# An antibody Fv against a mussel Rho termination factor N-terminal domain-containing protein

The target, from *Mytilus galloprovincialis*, has the sequence: MAFDAGKFLKTPDLESFDNLKKEELVLLAKHLKLDFKVSMRKQIIKNLVIDKLVDAEILGEEALELKVENVDAFKLKQLELEHELKIKRTGNEGKVGDGENKRKRR

The starting Fv is: VH: QVQLVQSGAEVKKPGASVKVSCETSGYTFTKNAISWVRQAPGHGLEWMGWIIPKLGITNYAQKLQGRVTMTTDTSTSTAYMELRSLRSDDTAVYYCARESRRTGSMEYWGQGTLVTVSS VL: DIQMTQSPSSVSASVGDRVTITCRASQGVSNDLAWFQHKPGKAPKLLIYAASSLQSGVPSRFSGSGSGTDFTLTISSLQPEDFATYYCQQLYSDPETFGQGTRLEIK

The predicted pose of the binder on its target:
């Protein structure tokens, strides 16, 4: 296993933190027992972790500068609504409208 | 300048518990993890585990899991290690150590606390 | 768990001798390896961190080398105060295991 959340927290480094991949942030957030969903965007999870680590004095307050102002909850809600509308539209159109190579989506 | 001062020697009977304190000074307590290491007579150094102050996140040696609890009190800059259900083979000198934030190495050590477990 | 095996278990040497102690990890630990000196009645003292970096205040006659699985502590010219037990410790993964120790005695 490449990422060790406990070791990271013992020897914290702001540059290393800023460079964490989403999967590593997820492991860290789980280790910190934060309330989050894995489906959240990377920056939302990162903001939650930053707040926790600053509160716990693991990182200094300069880490708050790595937060992107709350990923706009309004924008996130709009994206969720657009996703719901896309699902309803896809259900009505059937497979012809999808094109034929559905396997190319990741 | 950095100092770790441990509580005094203790004599315990099997089945009892012991709580060793490690009072720190000369640095910001919350910035560094605290490790605990013990040495039984005639044996080498044995890693027991570590604690991250304020977060309270710990990792313990598996042989001690369920019997050991490490805690901190940030208001007094003090770390604690409690070992329960003592056995005679828990007789040892117990050390606390402050880890480097950069490397995790145990740079500063307490003076040690002898815990003797005898029936 | 990563086992750390030191060699020799003990060594008898004279003041002025060059002494080499080795430490082998059961799996790779990168350069996350520390060396300690331990004298009876005293706390362990960190000598070397990151395999080869000399801790502040430690005499330059102490040096460390190696990476991965094979590590060496060298004392270039033994002094009377160097008679002690020496331990390696891997810091790569928990449990952060120590070697069994090497006792260095006066010949």
């Amino acid at each position: 296993m490449a990422f060790d959340a406990g070791k990271f927290l013992k020897t914290p480094d702001l540059e290393s933190f800023d460079n964490l991949k989403k999967e590593e942030l997820v492991l860290l957030a789980k280790h910190l027992k934060l309330d989050f969903k894995v489906s959240m965007r990377k920056q939302i999870i990162k903001n939650l972790v930053i707040d926790k680590l600053v509160d716990a004095e693991i990182l200094g307050e300069e880490a708050l500068e790595l937060k992107v102002e709350n990923v706009d909850a309004f924008k996130l809600k709009q994206l969720e609504l657009e996703h719901e509308l896309k699902i309803k539209r896809t259900g009505n159109e059937g497979k012809v409208g999808d094109g034929e190579n559905k396997r190319k989506r990741r | 300048q950095v100092q770790l001062v441990q509580s005094g020697a203790e004599v315990k009977k099997p089945g009892a518990s012991v709580k060793v304190s490690c009072e720190t000074s000369g640095y910001t307590f919350t910035k560094n993890a605290i490790s605990w290491v013990r040495q039984a007579p005639g044996h080498g150094l044995e890693w027991m585990g570590w604690i991250i102050p304020k977060l309270g996140i710990t990792n313990y040696a598996q042989k001690l899991q369920g019997r050991v609890t490490m805690t901190t009190d940030t208001s007094t800059s003090t770390a604690y290690m409690e070992l329960r259900s003592l056995r005679s083979d828990d007789t040892a000198v117990y050390y606390c150590a402050r880890e480097s934030r950069r490397t995790g190495s145990m740079e500063y050590w307490g003076q040690g606390t002898l815990v003797t477990v005898s029936s | 768990d990563i086992q750390m095996t030191q060699s020799p278990s003990s060594v008898s040497a004279s003041v002025g001798d060059r002494v080499t102690i080795t430490c082998r990890a059961s799996q790779g630990v990168s350069n996350d390896l520390a060396w300690f000196q331990h004298k009876p009645g005293k706390a362990p003292k960190l000598l070397i961190y990151a395999a080869s970096s000399l801790q502040s205040g430690v005499p330059s006659r102490f040096s460390g080398s190696g990476s991965g699985t094979d590590f060496t502590l060298t004392i270039s010219s033994l002094q009377p105060e160097d008679f002690a037990t020496y331990y390696c410790q891997q810091l790569y993964s928990d449990p952060e295991t120590f070697g069994q120790g090497t006792r260095l005695e006066i010949k």

Numbering is sequential along each chain. Antibody residues carry the prefix VH or VL, and unprefixed residues belong to the target. All structures and binding outcomes here come from computation, and none has been measured.

The site combines helical residues, including G6, K7, L9, K10, H31, L32, D55 and A56, with the loop residues T11, P12, E57 and I58. In the starting model, CDR-H2 covers the nonpolar surface, acidic residues of CDR-H3 and CDR-L3 meet K7 and K10, and CDR-H1 reaches E57. Each candidate is built on, and compared with, the best design so far, called the baseline.

## The CDR loops around K7 to P12

The first candidate is VH R101G/VL V29I/VL D94Q. VH R101 packs against P12 and hydrogen-bonds to the I58 backbone, VL D94 forms a salt bridge with K7, and VL V29 has no stable contact. Predicted binding is far weaker, and the complex cannot be modelled reliably. Removing both the arginine's reach and a charge pair is a plausible cause, though the mutations cannot be separated.

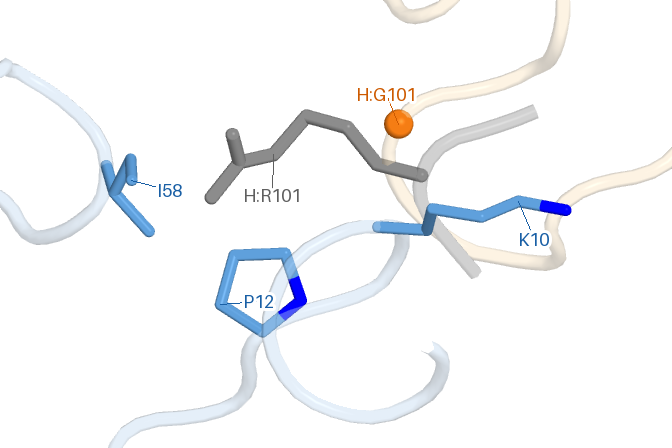
VH R101G near K10, P12 and I58, with the old side chain in gray, the new in orange and target residues in blue. Dashes in these pictures mark polar contacts in a single prediction; some don't hold up in repeat predictions, and the text doesn't count them.

VH I52F/VH R102Y/VL S93M alters an isoleucine lying against L9 and K10, along with residues that only graze T11 and K7, respectively. Computed binding goes down sharply. VH F52 adds I58 to its contacts, but VH T30 loses E57, and VH K54 shifts its hydrogen bond from the backbone of D55 to that of A56. The other new residues remain peripheral, so the bulky ring may be displacing its neighbours.

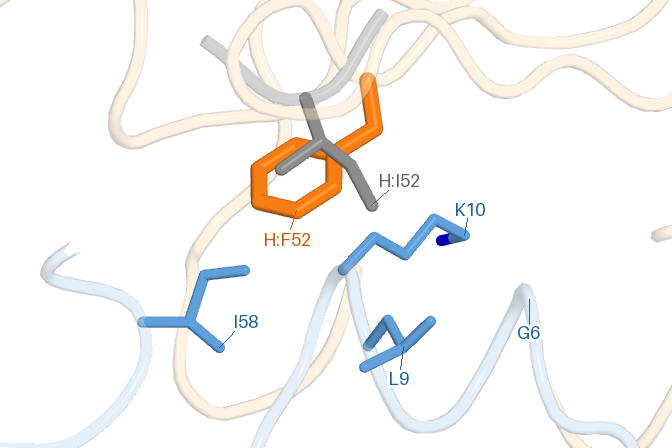
VH I52F with target residues G6, L9, K10 and I58.

VL S93T adds a methyl group to a serine that just brushes K7. The mutation is predicted to be tolerated, with no clear gain, and the baseline stays. The threonine only skims M1 and K7, as might be expected at the rim of an interface.

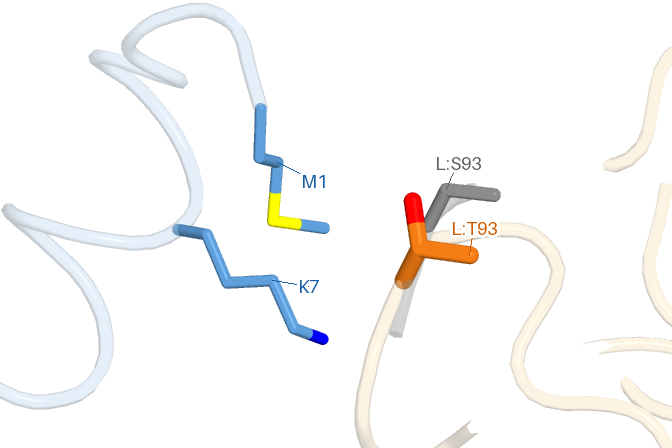
VL S93T beside target residues M1 and K7.

In VH S100Y/VH R101W/VL E96Q, the outgoing residues are a serine marginally touching T11, the arginine on P12 and I58, and a glutamate paired with K7 and K10. The modelled interaction gets much weaker, and no dependable binding mode emerges. The aromatic rings may crowd CDR-H3, while glutamine lacks the charge that complements the lysines.

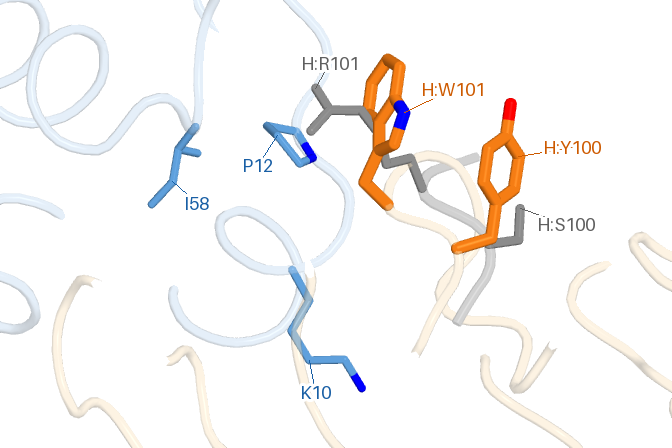
VH R101W and VH S100Y with target residues K10, P12 and I58.

VH R102K/VH S105A/VL D32E involves little existing contact: VH R102 grazes T11, and the other residues have no steady partner. Predicted binding is improved, and this candidate becomes the baseline. VL E32 now forms a salt bridge with K7, which gives up those with VL D94 and VL E96 and moves its hydrogen bond from the backbone of VL L91 to that of VL Y92. VH L55 also gains L9, while the new VH residues make no substantial contact. The longer acid may reach K7 more comfortably, but its contribution is not isolated.

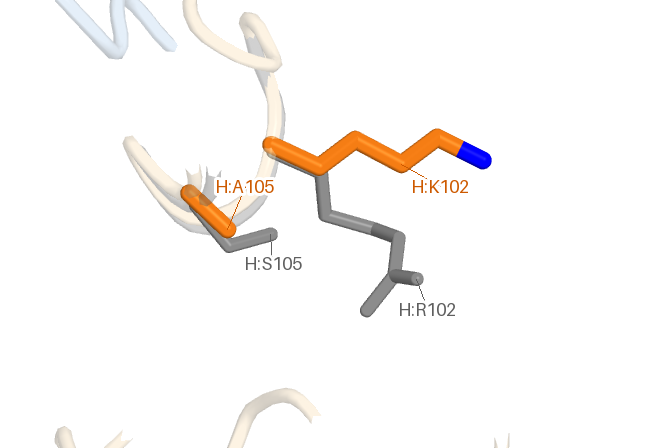
VH R102K and VH S105A, with no target residue near enough to be drawn.

## CDR-H1 and the surface near E57

VH T30S removes a methyl group from a threonine that packs on E57 and hydrogen-bonds to it. The change is predicted to be advantageous and is carried forward. Serine makes the same contacts, so these do not explain the gain.

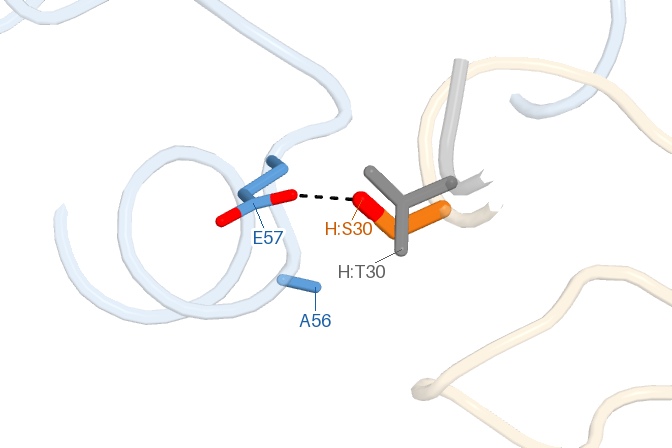
VH T30S next to target residues A56 and E57.

Next door, VH K31R replaces a lysine in only glancing contact with E57. Predicted binding is essentially unchanged, and the lysine stays. Arginine engages E57 no more closely, while VH L55 loses L9. Exchanging one positive group for another apparently matters little at this edge.

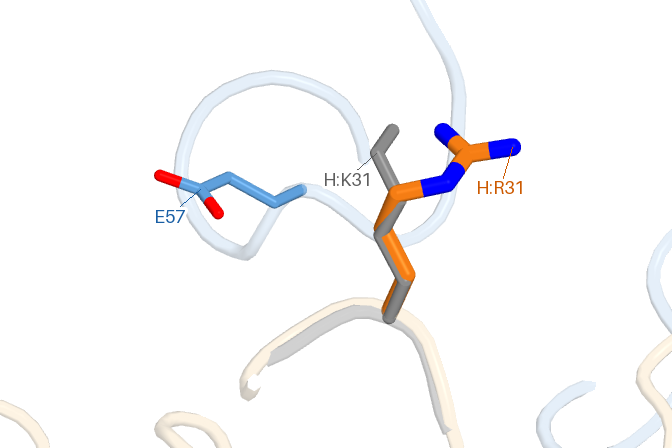
VH K31R and target residue E57.

VH S30R/VH L55W/VL D94Q changes the serine bonded to E57, a leucine nestled among L9, L32, K52, A56 and I58, and an aspartate that now merely brushes K10. Predicted binding is greatly reduced, and the model finds no convincing placement for the Fv. Tryptophan may be too large for the leucine's space, although the other mutations could share responsibility.

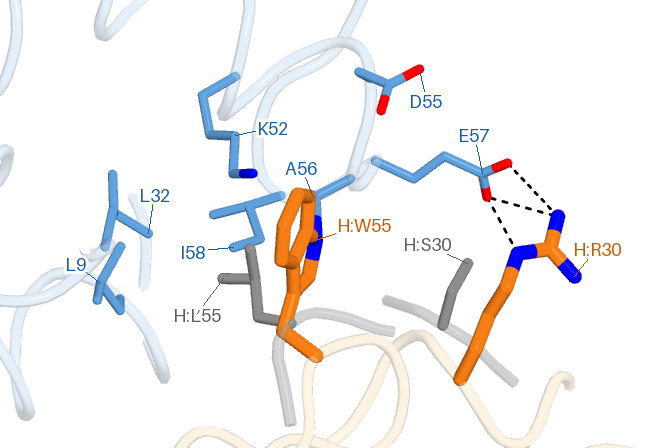
VH L55W and VH S30R with target residues including L9, L32, A56, E57 and I58.

## CDR-H3 and the surroundings of K10

VH E99L acts on a glutamate that both packs against K10 and forms a salt bridge with it. The modelled interaction gets stronger, giving a new baseline. Leucine keeps the packing, and VL D94 joins VL E96 in pairing with K10. VH I52 gains I58 and VH I57 gains L9, whereas VH L55 leaves I58 and VH S30 loses its hydrogen bond to E57. Lysine has a long hydrocarbon stem beneath its charged tip. Leucine probably covers that stem without the cost of burying an acid, leaving VL to satisfy the charge.

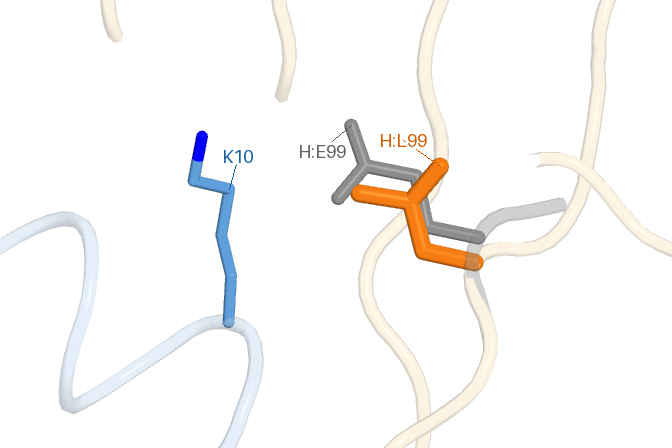
VH E99L against target residue K10.

VH S30N/VH S100D/VH K102A replaces the serine resting on E57, a serine skimming K10 and T11, and a lysine skimming T11. Computed binding holds about level, so the baseline is retained. VH N30 hydrogen-bonds to E57 and VH K54 gains a salt bridge with D55, while the CDR-H3 positions remain marginal. Such exposed polar contacts may offer little over contact with water.

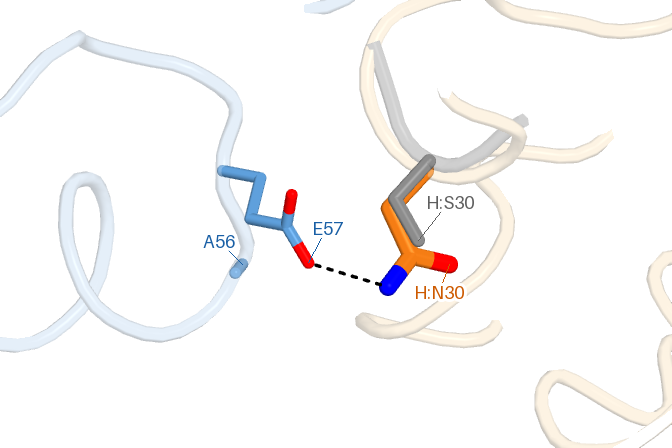
VH S30N with target residues A56 and E57.

In VH W50H/VH L99S/VH T103I, the tryptophan initially covers G6 and K10, the leucine lies on K10, and the threonine grazes T11. The combination is predicted to be severely damaging. VH H50 keeps K10 but misses G6, VH S99 has no lasting contact, and VH I103 stays peripheral. VH A33 also loses K10 and VH I57 loses L9, although the VH S30 hydrogen bond returns. The smaller, more polar residues probably strip away the lysine's nonpolar enclosure.

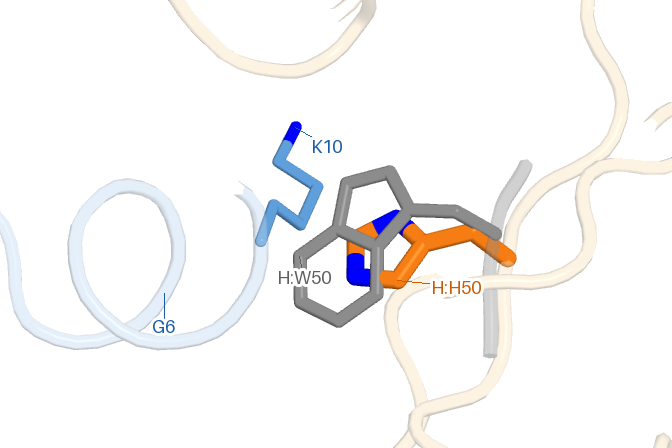
VH W50H with target residues G6 and K10.

## CDR-H2 and CDR-L3

VH I52W enlarges the residue that sits against L9, K10 and I58. Predicted binding is much weaker. Tryptophan packs on L9, P12 and I58 and hydrogen-bonds to the L9 backbone, but no longer contacts K10. VH A33 loses K10 too, and both VH L55 and VH I57 lose L9. The ring seems to make its own contacts at the expense of the surrounding fit.

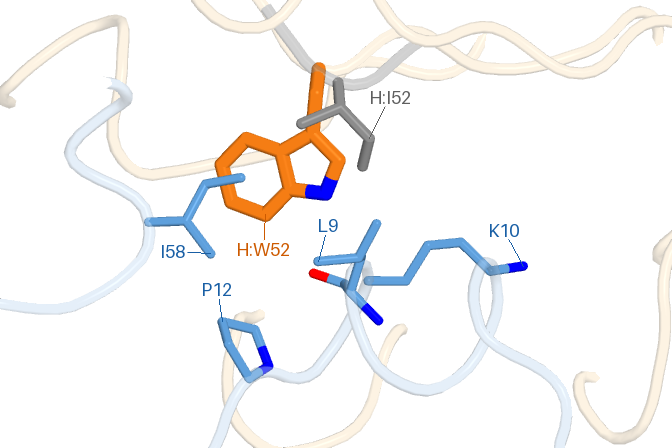
VH I52W among target residues L9, K10, P12 and I58.

VL Y92G removes the side chain of a residue whose backbone hydrogen-bonds to K7. Computed binding stays about the same, and the mutation is not adopted. Glycine preserves the bond, though VH A33 loses K10. The tyrosine ring therefore appears to add little.

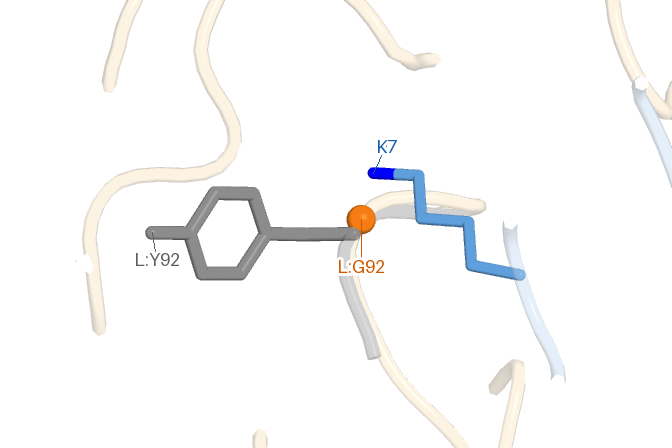
VL Y92G beside target residue K7.

VH I52D puts a short acid in place of the isoleucine contacting L9, K10 and I58. Computed binding goes down steeply. Aspartate hardly reaches I58 and forms no salt bridge with K10, while VH A33 loses K10 and VH L55 trades L9 for I58. New hydrogen bonds from VH S30 and VL L91 do not compensate. Taken with the aromatic variants, this suggests that the position needs both nonpolar character and moderate size.

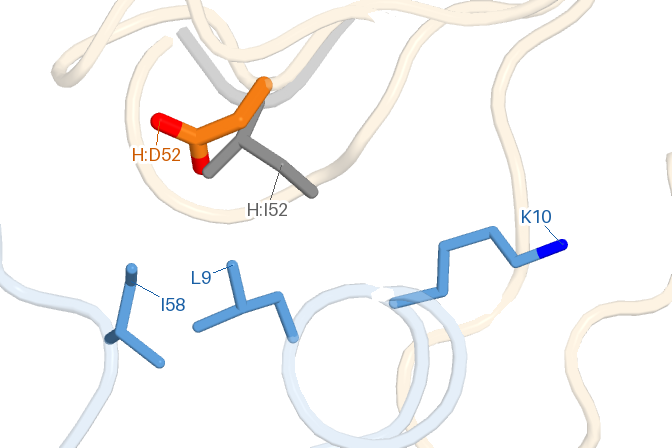
VH I52D with target residues L9, K10 and I58.

VH L55F/VH I57T/VL Y92M changes the leucine on L9, L32, K52 and A56, the isoleucine on L9, H31 and L32, and the tyrosine whose backbone holds K7. The modelled interaction gets far weaker. VH F55 picks up L53 and I58 but loses L9, VH T57 retains only H31, and VH I52 loses I58. The K7 hydrogen bond passes from VL M92 to VL L91. Since glycine is tolerated at VL 92, disturbed CDR-H2 packing is the likelier cause, though neither VH mutation is tested alone.

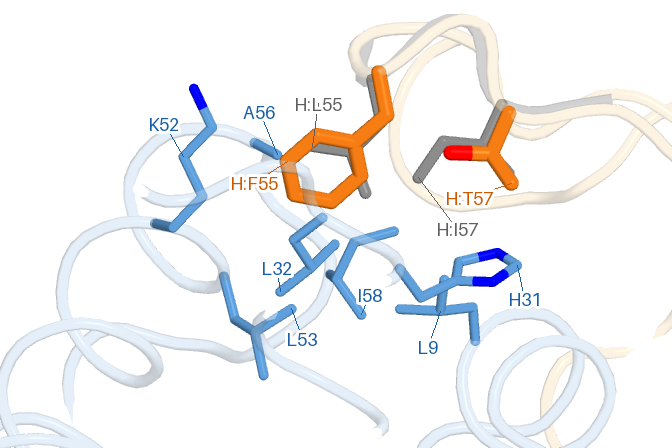
VH L55F and VH I57T with target residues including L9, H31, L32, L53 and I58.

## The resulting interface

The best design overall is the baseline established by VH E99L. It carries VH T30S/VH E99L/VH R102K/VH S105A/VL D32E, has a confidently modelled interface, and is predicted to bind far more strongly than the starting Fv.

Its sequence is: VH: QVQLVQSGAEVKKPGASVKVSCETSGYTFSKNAISWVRQAPGHGLEWMGWIIPKLGITNYAQKLQGRVTMTTDTSTSTAYMELRSLRSDDTAVYYCARLSRKTGAMEYWGQGTLVTVSS VL: DIQMTQSPSSVSASVGDRVTITCRASQGVSNELAWFQHKPGKAPKLLIYAASSLQSGVPSRFSGSGSGTDFTLTISSLQPEDFATYYCQQLYSDPETFGQGTRLEIK

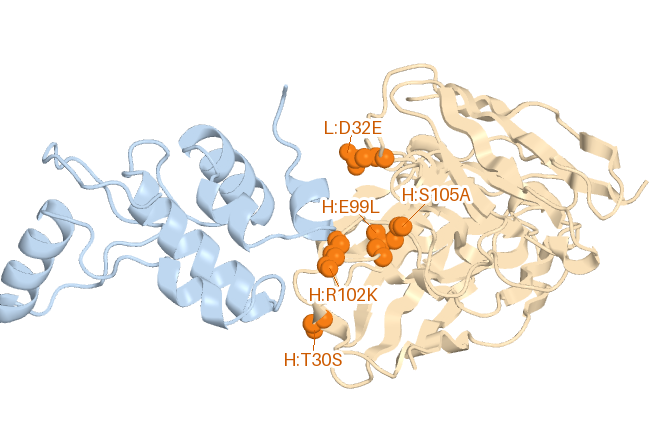
The final complex, with the target in pale blue, the Fv in pale orange and side chains that differ from the start as orange spheres.

The predictions favor nonpolar enclosure of K10 by VH A33, VH W50, VH I52 and VH L99, with its charge met by VL D94 and VL E96. K7 pairs with an acid at VL 32 and with the backbone of VL 92. The patch around L9, L32, A56 and I58 is best served by medium-sized aliphatic residues at VH 52, VH 55 and VH 57. VH K54 and VH R101 supply hydrogen bonds to the target backbone, and the arginine seems worth keeping, although it is only ever replaced alongside other mutations. Serine is preferred to threonine at VH 30, while VH 31, VL 92 and VL 93 allow some variation.

The models argue against an aromatic or acidic residue at VH 52 and, less directly, against aromatic residues at VH 55 or smaller polar replacements at VH 50, VH 57 and VH 99. Extra polar contacts at the rim are not expected to make up for lost packing around L9 and K10.